# Mutating a minibinder against a cupredoxin domain-containing protein

The target was a cupredoxin domain-containing protein from Motiliproteus.

Target sequence: MGVKAGLTGLVLGLNLAVTGPVYAEAGHDDPTITWMPANIDWKKAETISILLEDNLFTPDDVVLTAGKPYKLVLTNVSDRHEHDLVDLAFFHSVVFQKLIIGGVEIDTPHAHSLLLEPNTSANLYLVPVKTGEYEVYCSVEGHRDDGMEGFFTIEAAE

Starting binder: SPALEEAQANVKSLRKALESAPPPESEEEANRPKVRLRIGIPGDLSEEDREEVEEDLEEFADNPRFRVDYEEAR

This is the structural model for those sequences.
């Protein structure tokens, strides 16, 4: 029988889960989606490798399934040119768990684009959450006109 | 505000990543090619809050692991 004095009635004990809030979607018009779907098994993440070349993406047509975890590996294989991956709508259609760049992990950033200097790579751990077709491109001057563009297609889960 | 919270979360994640990284072992390692992460600063931040975020991002300008800059979200 532990008779602890009950004088601890002050406002302590905000035992909040640190799993981040799940917001109701009613009435929202913010295009930024920042929540992670429940029950993600990152050990099952599918790896998709995309080469950034002079001047093209390989592959340039990628199909993802909403709710499924992916590891996207971007590699700039050029010795001479920087290349980037741009489309704000695509970056808003996924939720990032983390990025690995420069040998470090950056937890849950809200990235808008990535620019890769020659012979660099980036690992993107993400879950697609908004179905659609998203055209992505390299914004380095002249590269899109040379054909450096592609598509991410996010399909509903079956 | 959700916009300021998102910007602050980015800064916190970047700071944590750099604090956990060992220093470069040589000048050559520190000068290797890098990935530039572009993050958004919400356009609806007050001027005071935007200046605070921009000042915070300056701490990452010359780090040996990556580059970061910002652009105003639309």

Every structure and outcome here was computed, and none comes from a binding measurement.

## Leucine 14 to alanine

We begin in the binder's first helix, where Leu14 packed against the target's Ile106. With alanine there, the mutant was a far poorer predicted binder and could not be placed reliably on the target. A methyl group probably left too much of that hydrophobic contact unfilled.

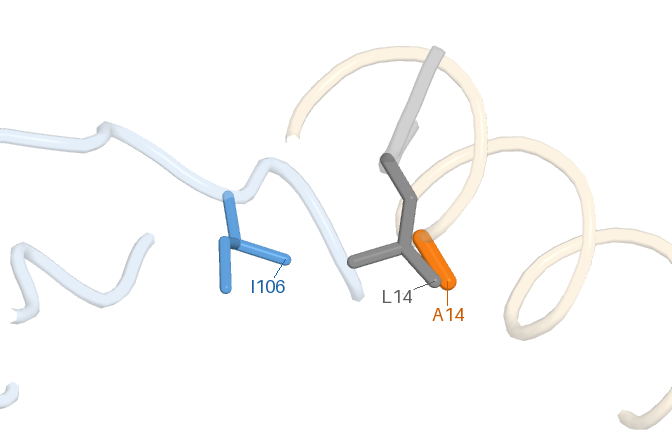
Leucine 14 to alanine beside the target's Ile106, with the old side chain gray, the new one orange and target residues blue. Throughout, dashed lines are the polar contacts of just the one model drawn; the text goes by what most predictions agree on, which may be fewer bonds.

## Arginine 38 to threonine

Now take the binder's first strand. Arg38 paired its backbone with the target's His112 and Ser113, packed against Ser113 and Leu115, and formed a salt bridge with Asp84. Threonine gave a better predicted binder, which became the parent.

The salt bridge went, but the pairing stayed and Thr38 hydrogen-bonded to Ser113. Elsewhere, the binder's Glu6 and Glu71 gained hydrogen bonds to the target's His110 and His112, and binder Arg67 formed a salt bridge with target Glu117. A small, strand-favoring polar residue may have let the surfaces settle together.

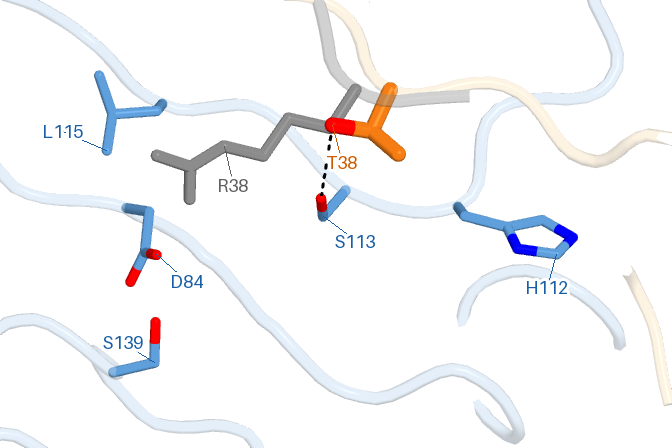
Arginine 38 to threonine, with the target's Asp84, His112, Ser113 and Leu115.

## Alanine 73 to glutamine, arginine 74 to glutamine

At the binder's tail, Ala73 grazed the target's His112 and Arg74 had no lasting contact. Two glutamines made an equally good predicted binder, so the parent stayed. Gln73 packed against His112, apparently to little effect, while Gln74 remained free.

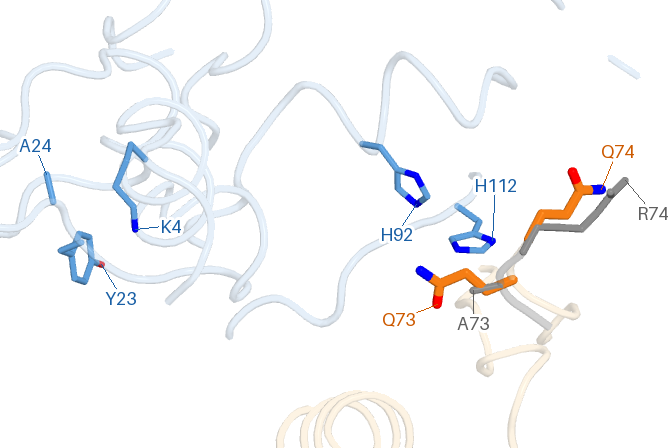
Glutamines replacing Ala73 and Arg74, with the target's His92 and His112.

## Asparagine 10 to valine

Back in the first helix, Asn10 lay against the target's His110 and hydrogen-bonded to its backbone. The valine mutant was a much poorer predicted binder. Val10 still touched His110 but could not supply that bond, which may have steadied this pose. More distant contacts with the target's Ile101, Val104 and Glu117 were also lost.

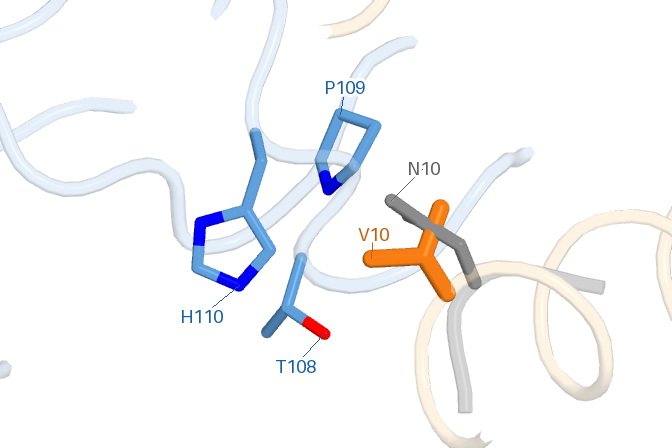
Asparagine 10 to valine, with the target's Thr108, Pro109 and His110.

## Alanine 21 to leucine

In the loop after that helix, Ala21 rested on the target's Val104. Leucine here produced a far poorer predicted binder. It still met Val104, but the pose shifted. Despite some new contacts, the binder's Asn10 left the target's His110, and binder Lys34 lost its backbone pairing with target Glu117. Perhaps the larger side chain favored a position that the rest of this binder suited badly.

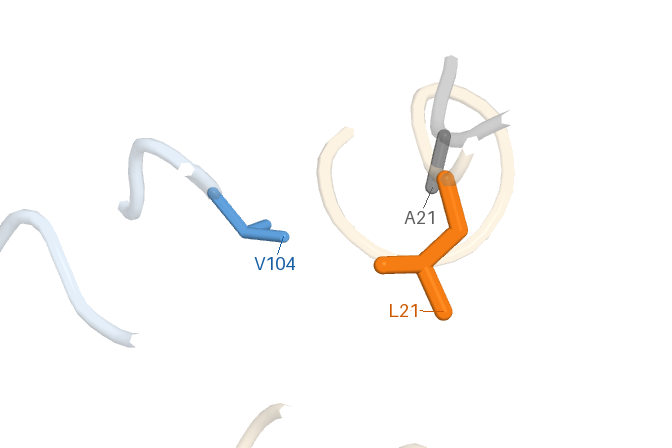
Alanine 21 to leucine at the target's Val104, with the old binder laid onto the new pose.

## Asparagine 10 to valine, alanine 21 to leucine, arginine 74 to glutamine

What about three familiar mutations together? In the parent, Asn10 bonded to the target's His110 backbone, Ala21 touched its Val104, and Arg74 was unengaged. The combination was a better predicted binder and became the new parent.

The pose shifted again. Val10 now packed against the target's Thr108, Leu21 stayed on Val104, and Gln74 hydrogen-bonded to Thr32 and His92. The binder's Leu37 also reached the target's Ile106. Valine and leucine had each done badly alone, so the mutations plausibly suited the new pose jointly, and none can take sole credit.

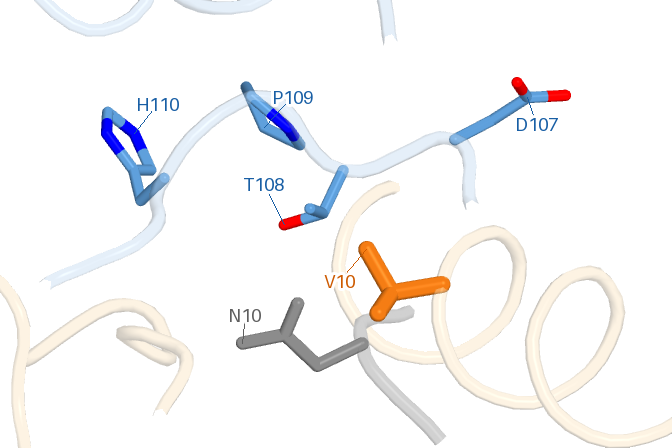
Asparagine 10 to valine, with the target's Asp107, Thr108, Pro109 and His110.

## Arginine 36 to asparagine

On the binder's first strand, Arg36 formed salt bridges with the target's Glu82 and Glu117, and met Leu115 through packing and backbone pairing. Asparagine yielded neither a better nor a poorer predicted binder, and arginine was kept. The salt bridges vanished while the Leu115 contacts survived, suggesting that the charges contributed little.

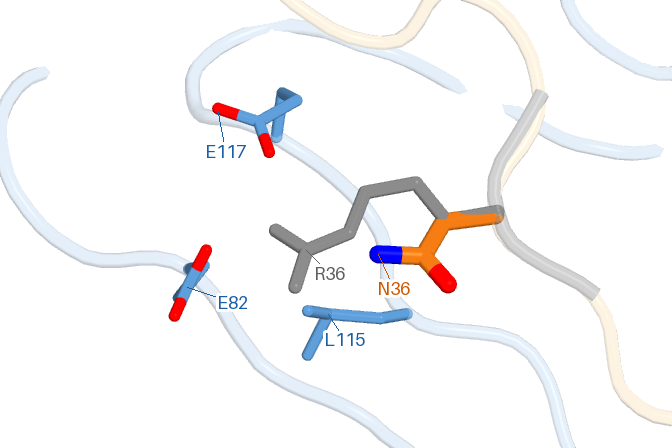
Arginine 36 to asparagine, with the target's Glu82, Leu115 and Glu117.

## Arginine 36 to lysine, leucine 37 to lysine

This mutant changed Arg36, with those same contacts, and its neighbor Leu37, which packed against the target's Ile101 and Ile106. It was a much poorer predicted binder, with no dependable pose. Since position 36 had tolerated asparagine, suspicion falls on Lys37, a charge among hydrophobic side chains, though it was not tested alone.

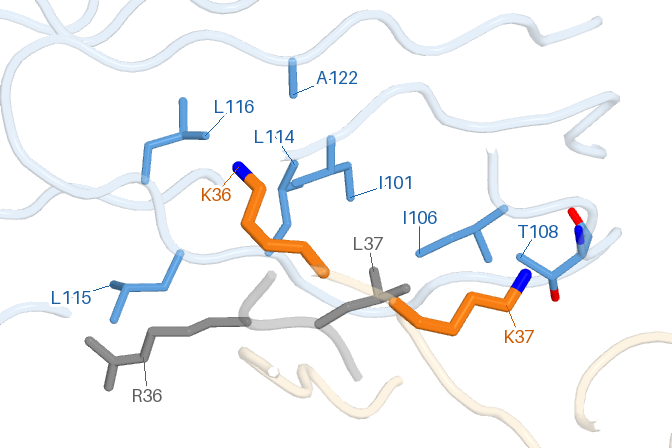
Lysines replacing Arg36 and Leu37, laid onto the parent's pose, with the target's Ile101, Ile106 and Leu115.

## Leucine 21 to proline

We return to the loop, where the binder's Leu21 covered the target's Val104. Proline made a far poorer predicted binder, and no convincing complex emerged. Its ring has less reach and restricts the backbone, which may have distorted the exit from the helix.

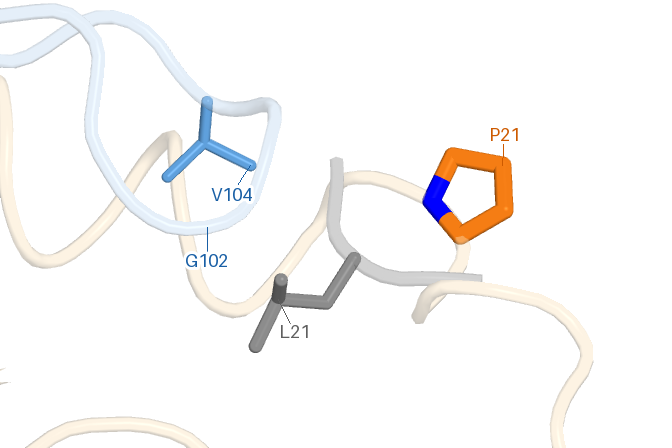
Leucine 21 to proline, laid onto the parent's pose, with the target's Gly102 and Val104.

## Glutamate 72 to aspartate, alanine 73 to glutamine

Glu72, in the binder's second strand, only brushed the target's His112. Next door, Ala73 packed against the target's His110 and bonded through its backbone to His92. Mutating both gave a better predicted binder, and this pair was carried forward.

Asp72 remained marginal. Gln73 kept the His110 packing and traded the His92 bond for a hydrogen bond to His112. That bond may have helped in the shifted pose, although the two mutations were not separated.

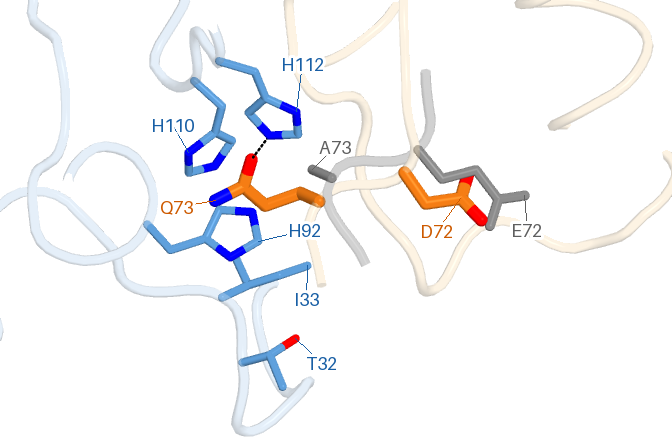
Glutamate 72 to aspartate and alanine 73 to glutamine, with the target's His92, His110 and His112.

## Leucine 21 to phenylalanine

Next, an aromatic ring replaced the binder's Leu21 on the target's Val104. The result was a poorer predicted binder. Phe21 touched both Val104 and Gly102, so the contacts alone do not explain the decline. The rigid ring may have fitted less comfortably than leucine.

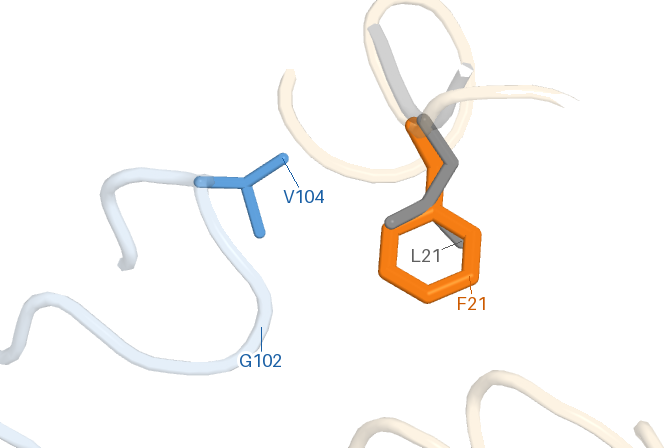
Leucine 21 to phenylalanine, with the target's Gly102 and Val104.

## Leucine 14 to phenylalanine, leucine 21 to glutamate, glutamine 74 to asparagine

Here the binder's Leu14 and Leu21 packed against the target's Ile106 and Val104, respectively, and the Gln74 backbone bonded to the target's His92. Changing all three left a far poorer predicted binder without a credible pose. Crowding at Ile106 or a charge against Val104 could have been responsible.

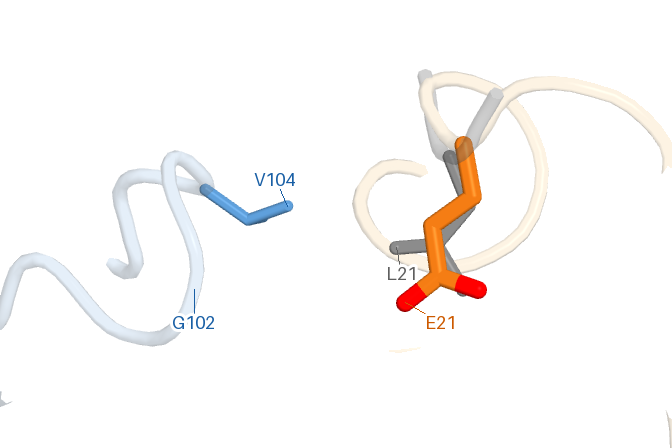
Leucine 21 to glutamate, with the target's Gly102 and Val104.

## Serine 20 to proline

Ser20, at the end of the binder's first helix, made only glancing contact with the target's Val104. With proline, the mutant was a much poorer predicted binder and found no reliable placement. Proline lacks the amide hydrogen that a helix uses, so it may have disturbed the backbone presenting Leu21.

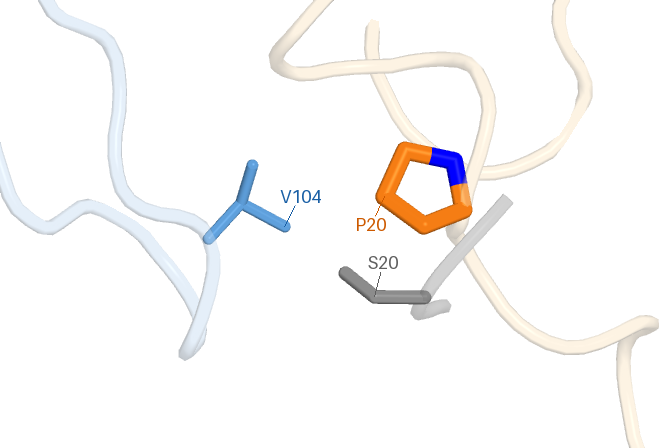
Serine 20 to proline, beside the target's Val104.

## Leucine 14 to methionine, serine 20 to glutamate, threonine 38 to isoleucine

In the parent, Leu14 sat on the target's Ile106 and Ser20 skimmed its Val104. Thr38 paired with the target's His112 and Ser113, packing against the first and hydrogen-bonding to the second. This mutant was a far poorer predicted binder.

Met14 scarcely reached Ile106, and Glu20 stayed peripheral. Ile38 kept the pairing and packing but lost the extra Ser113 bond. The binder's Val35 also left the target's Ile101. Looser hydrophobic packing and the missing hydroxyl may both have mattered.

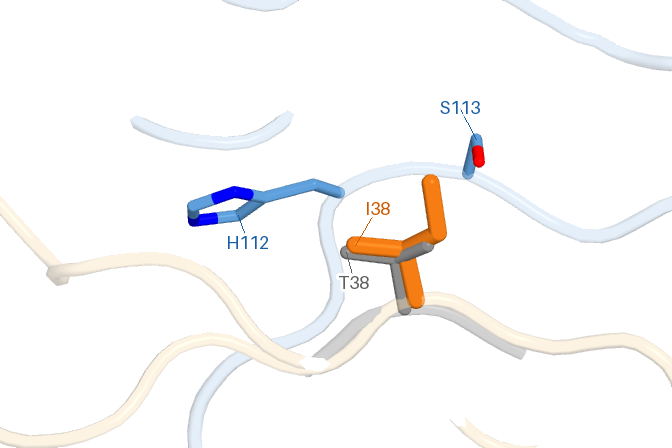
Threonine 38 to isoleucine, with the target's His112 and Ser113.

## Serine 13 to isoleucine, leucine 37 to phenylalanine, aspartate 72 to glutamate

The binder's helical Ser13 hydrogen-bonded to the backbone of the target's Asp107. Leu37 packed against the target's Ile101 and Ile106, and Asp72 grazed its His112. A much poorer predicted binder resulted, with no trustworthy pose. An earlier parent had carried Glu72, so the lost serine hydroxyl and the bulk of Phe37 seem likelier causes.

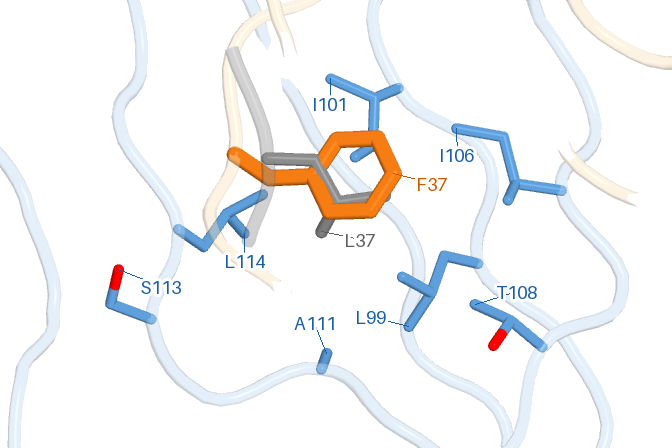
Leucine 37 to phenylalanine, with the target's Leu99, Ile101, Ile106 and Leu114.

## Leucine 21 to tyrosine, lysine 34 to phenylalanine

Both mutations lay in the binder's loop, where Leu21 met the target's Val104 and Lys34 lightly touched its Ile101 and Gly102. The double mutant was a far poorer predicted binder.

Tyr21 stayed on Val104, and Phe34 gained packing and backbone bonds with the target's Glu117. But the binder's Glu6, Val10 and Leu14 lost their packing on the target's Pro109, Thr108 and Ile106. Gains near the loop apparently came at the helix's expense.

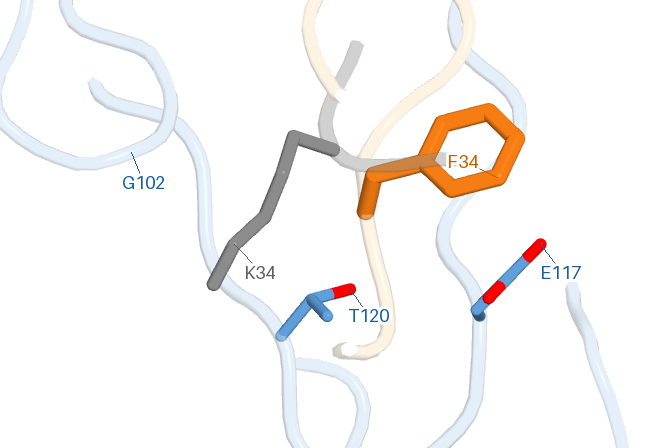
Lysine 34 to phenylalanine, with the target's Gly102, Glu117 and Thr120.

## Glutamate 6 to valine, threonine 38 to arginine, glycine 40 to isoleucine

Glu6, in the binder's first helix, packed against the target's Pro109. Along the first strand, Thr38 paired with the target's His112 and Ser113, and Gly40 with its His110. Together these mutations made a much poorer predicted binder that lacked a dependable pose. Arg38 reversed an earlier gain, and isoleucine may have crowded the strand pairing, but their effects cannot be separated.

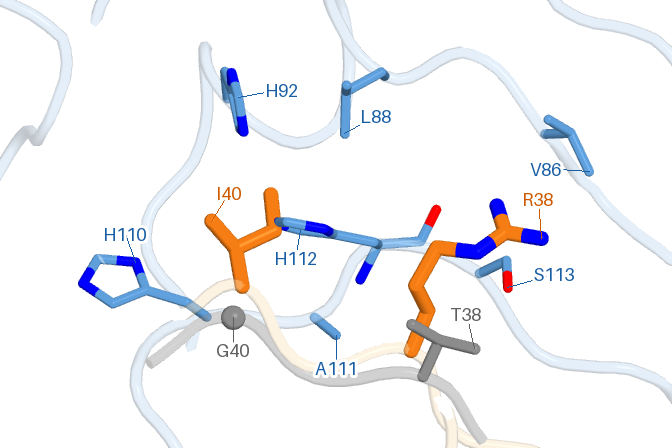
Threonine 38 to arginine and glycine 40 to isoleucine, laid onto the parent's pose, with the target's His110, His112 and Ser113.

## What this target wants from a binder

The best design carried Val10, Leu21, Thr38, Asp72, Gln73 and Gln74. It was a far better predicted binder than the start, with a confidently modelled interface.

Final binder: SPALEEAQAVVKSLRKALESLPPPESEEEANRPKVRLTIGIPGDLSEEDREEVEEDLEEFADNPRFRVDYEDQQ

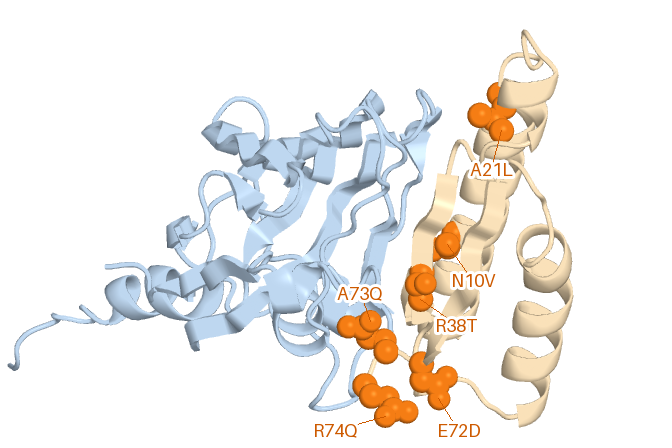
The final complex, with the target pale blue, the binder pale orange and side chains that differ from the start as orange spheres.

The predictions favor a binder strand that pairs, through positions 36, 38 and 40, with the target's backbone from His110 to Leu115. Small, polar threonine suited position 38, while the salt bridges from position 36 appeared dispensable.

Beside that strand, they favor aliphatic cover for the target's Ile101, Val104 and Ile106, supplied chiefly by binder Leu14, Leu21, Val35 and Leu37. Val10 and Leu21 helped only as part of a combination with Gln74. Polar groups completed the interface, with binder Ser13 at the target's Asp107 backbone and the binder's tail at the target's His92, His110 and His112.

The predictions argue against shrinking the binder's Leu14, or placing proline at 20 or 21 or an aromatic ring at 21. Less certainly, because these mutations came in groups, they also disfavor charges against the hydrophobic patch and extra bulk at binder positions 14, 37 and 40.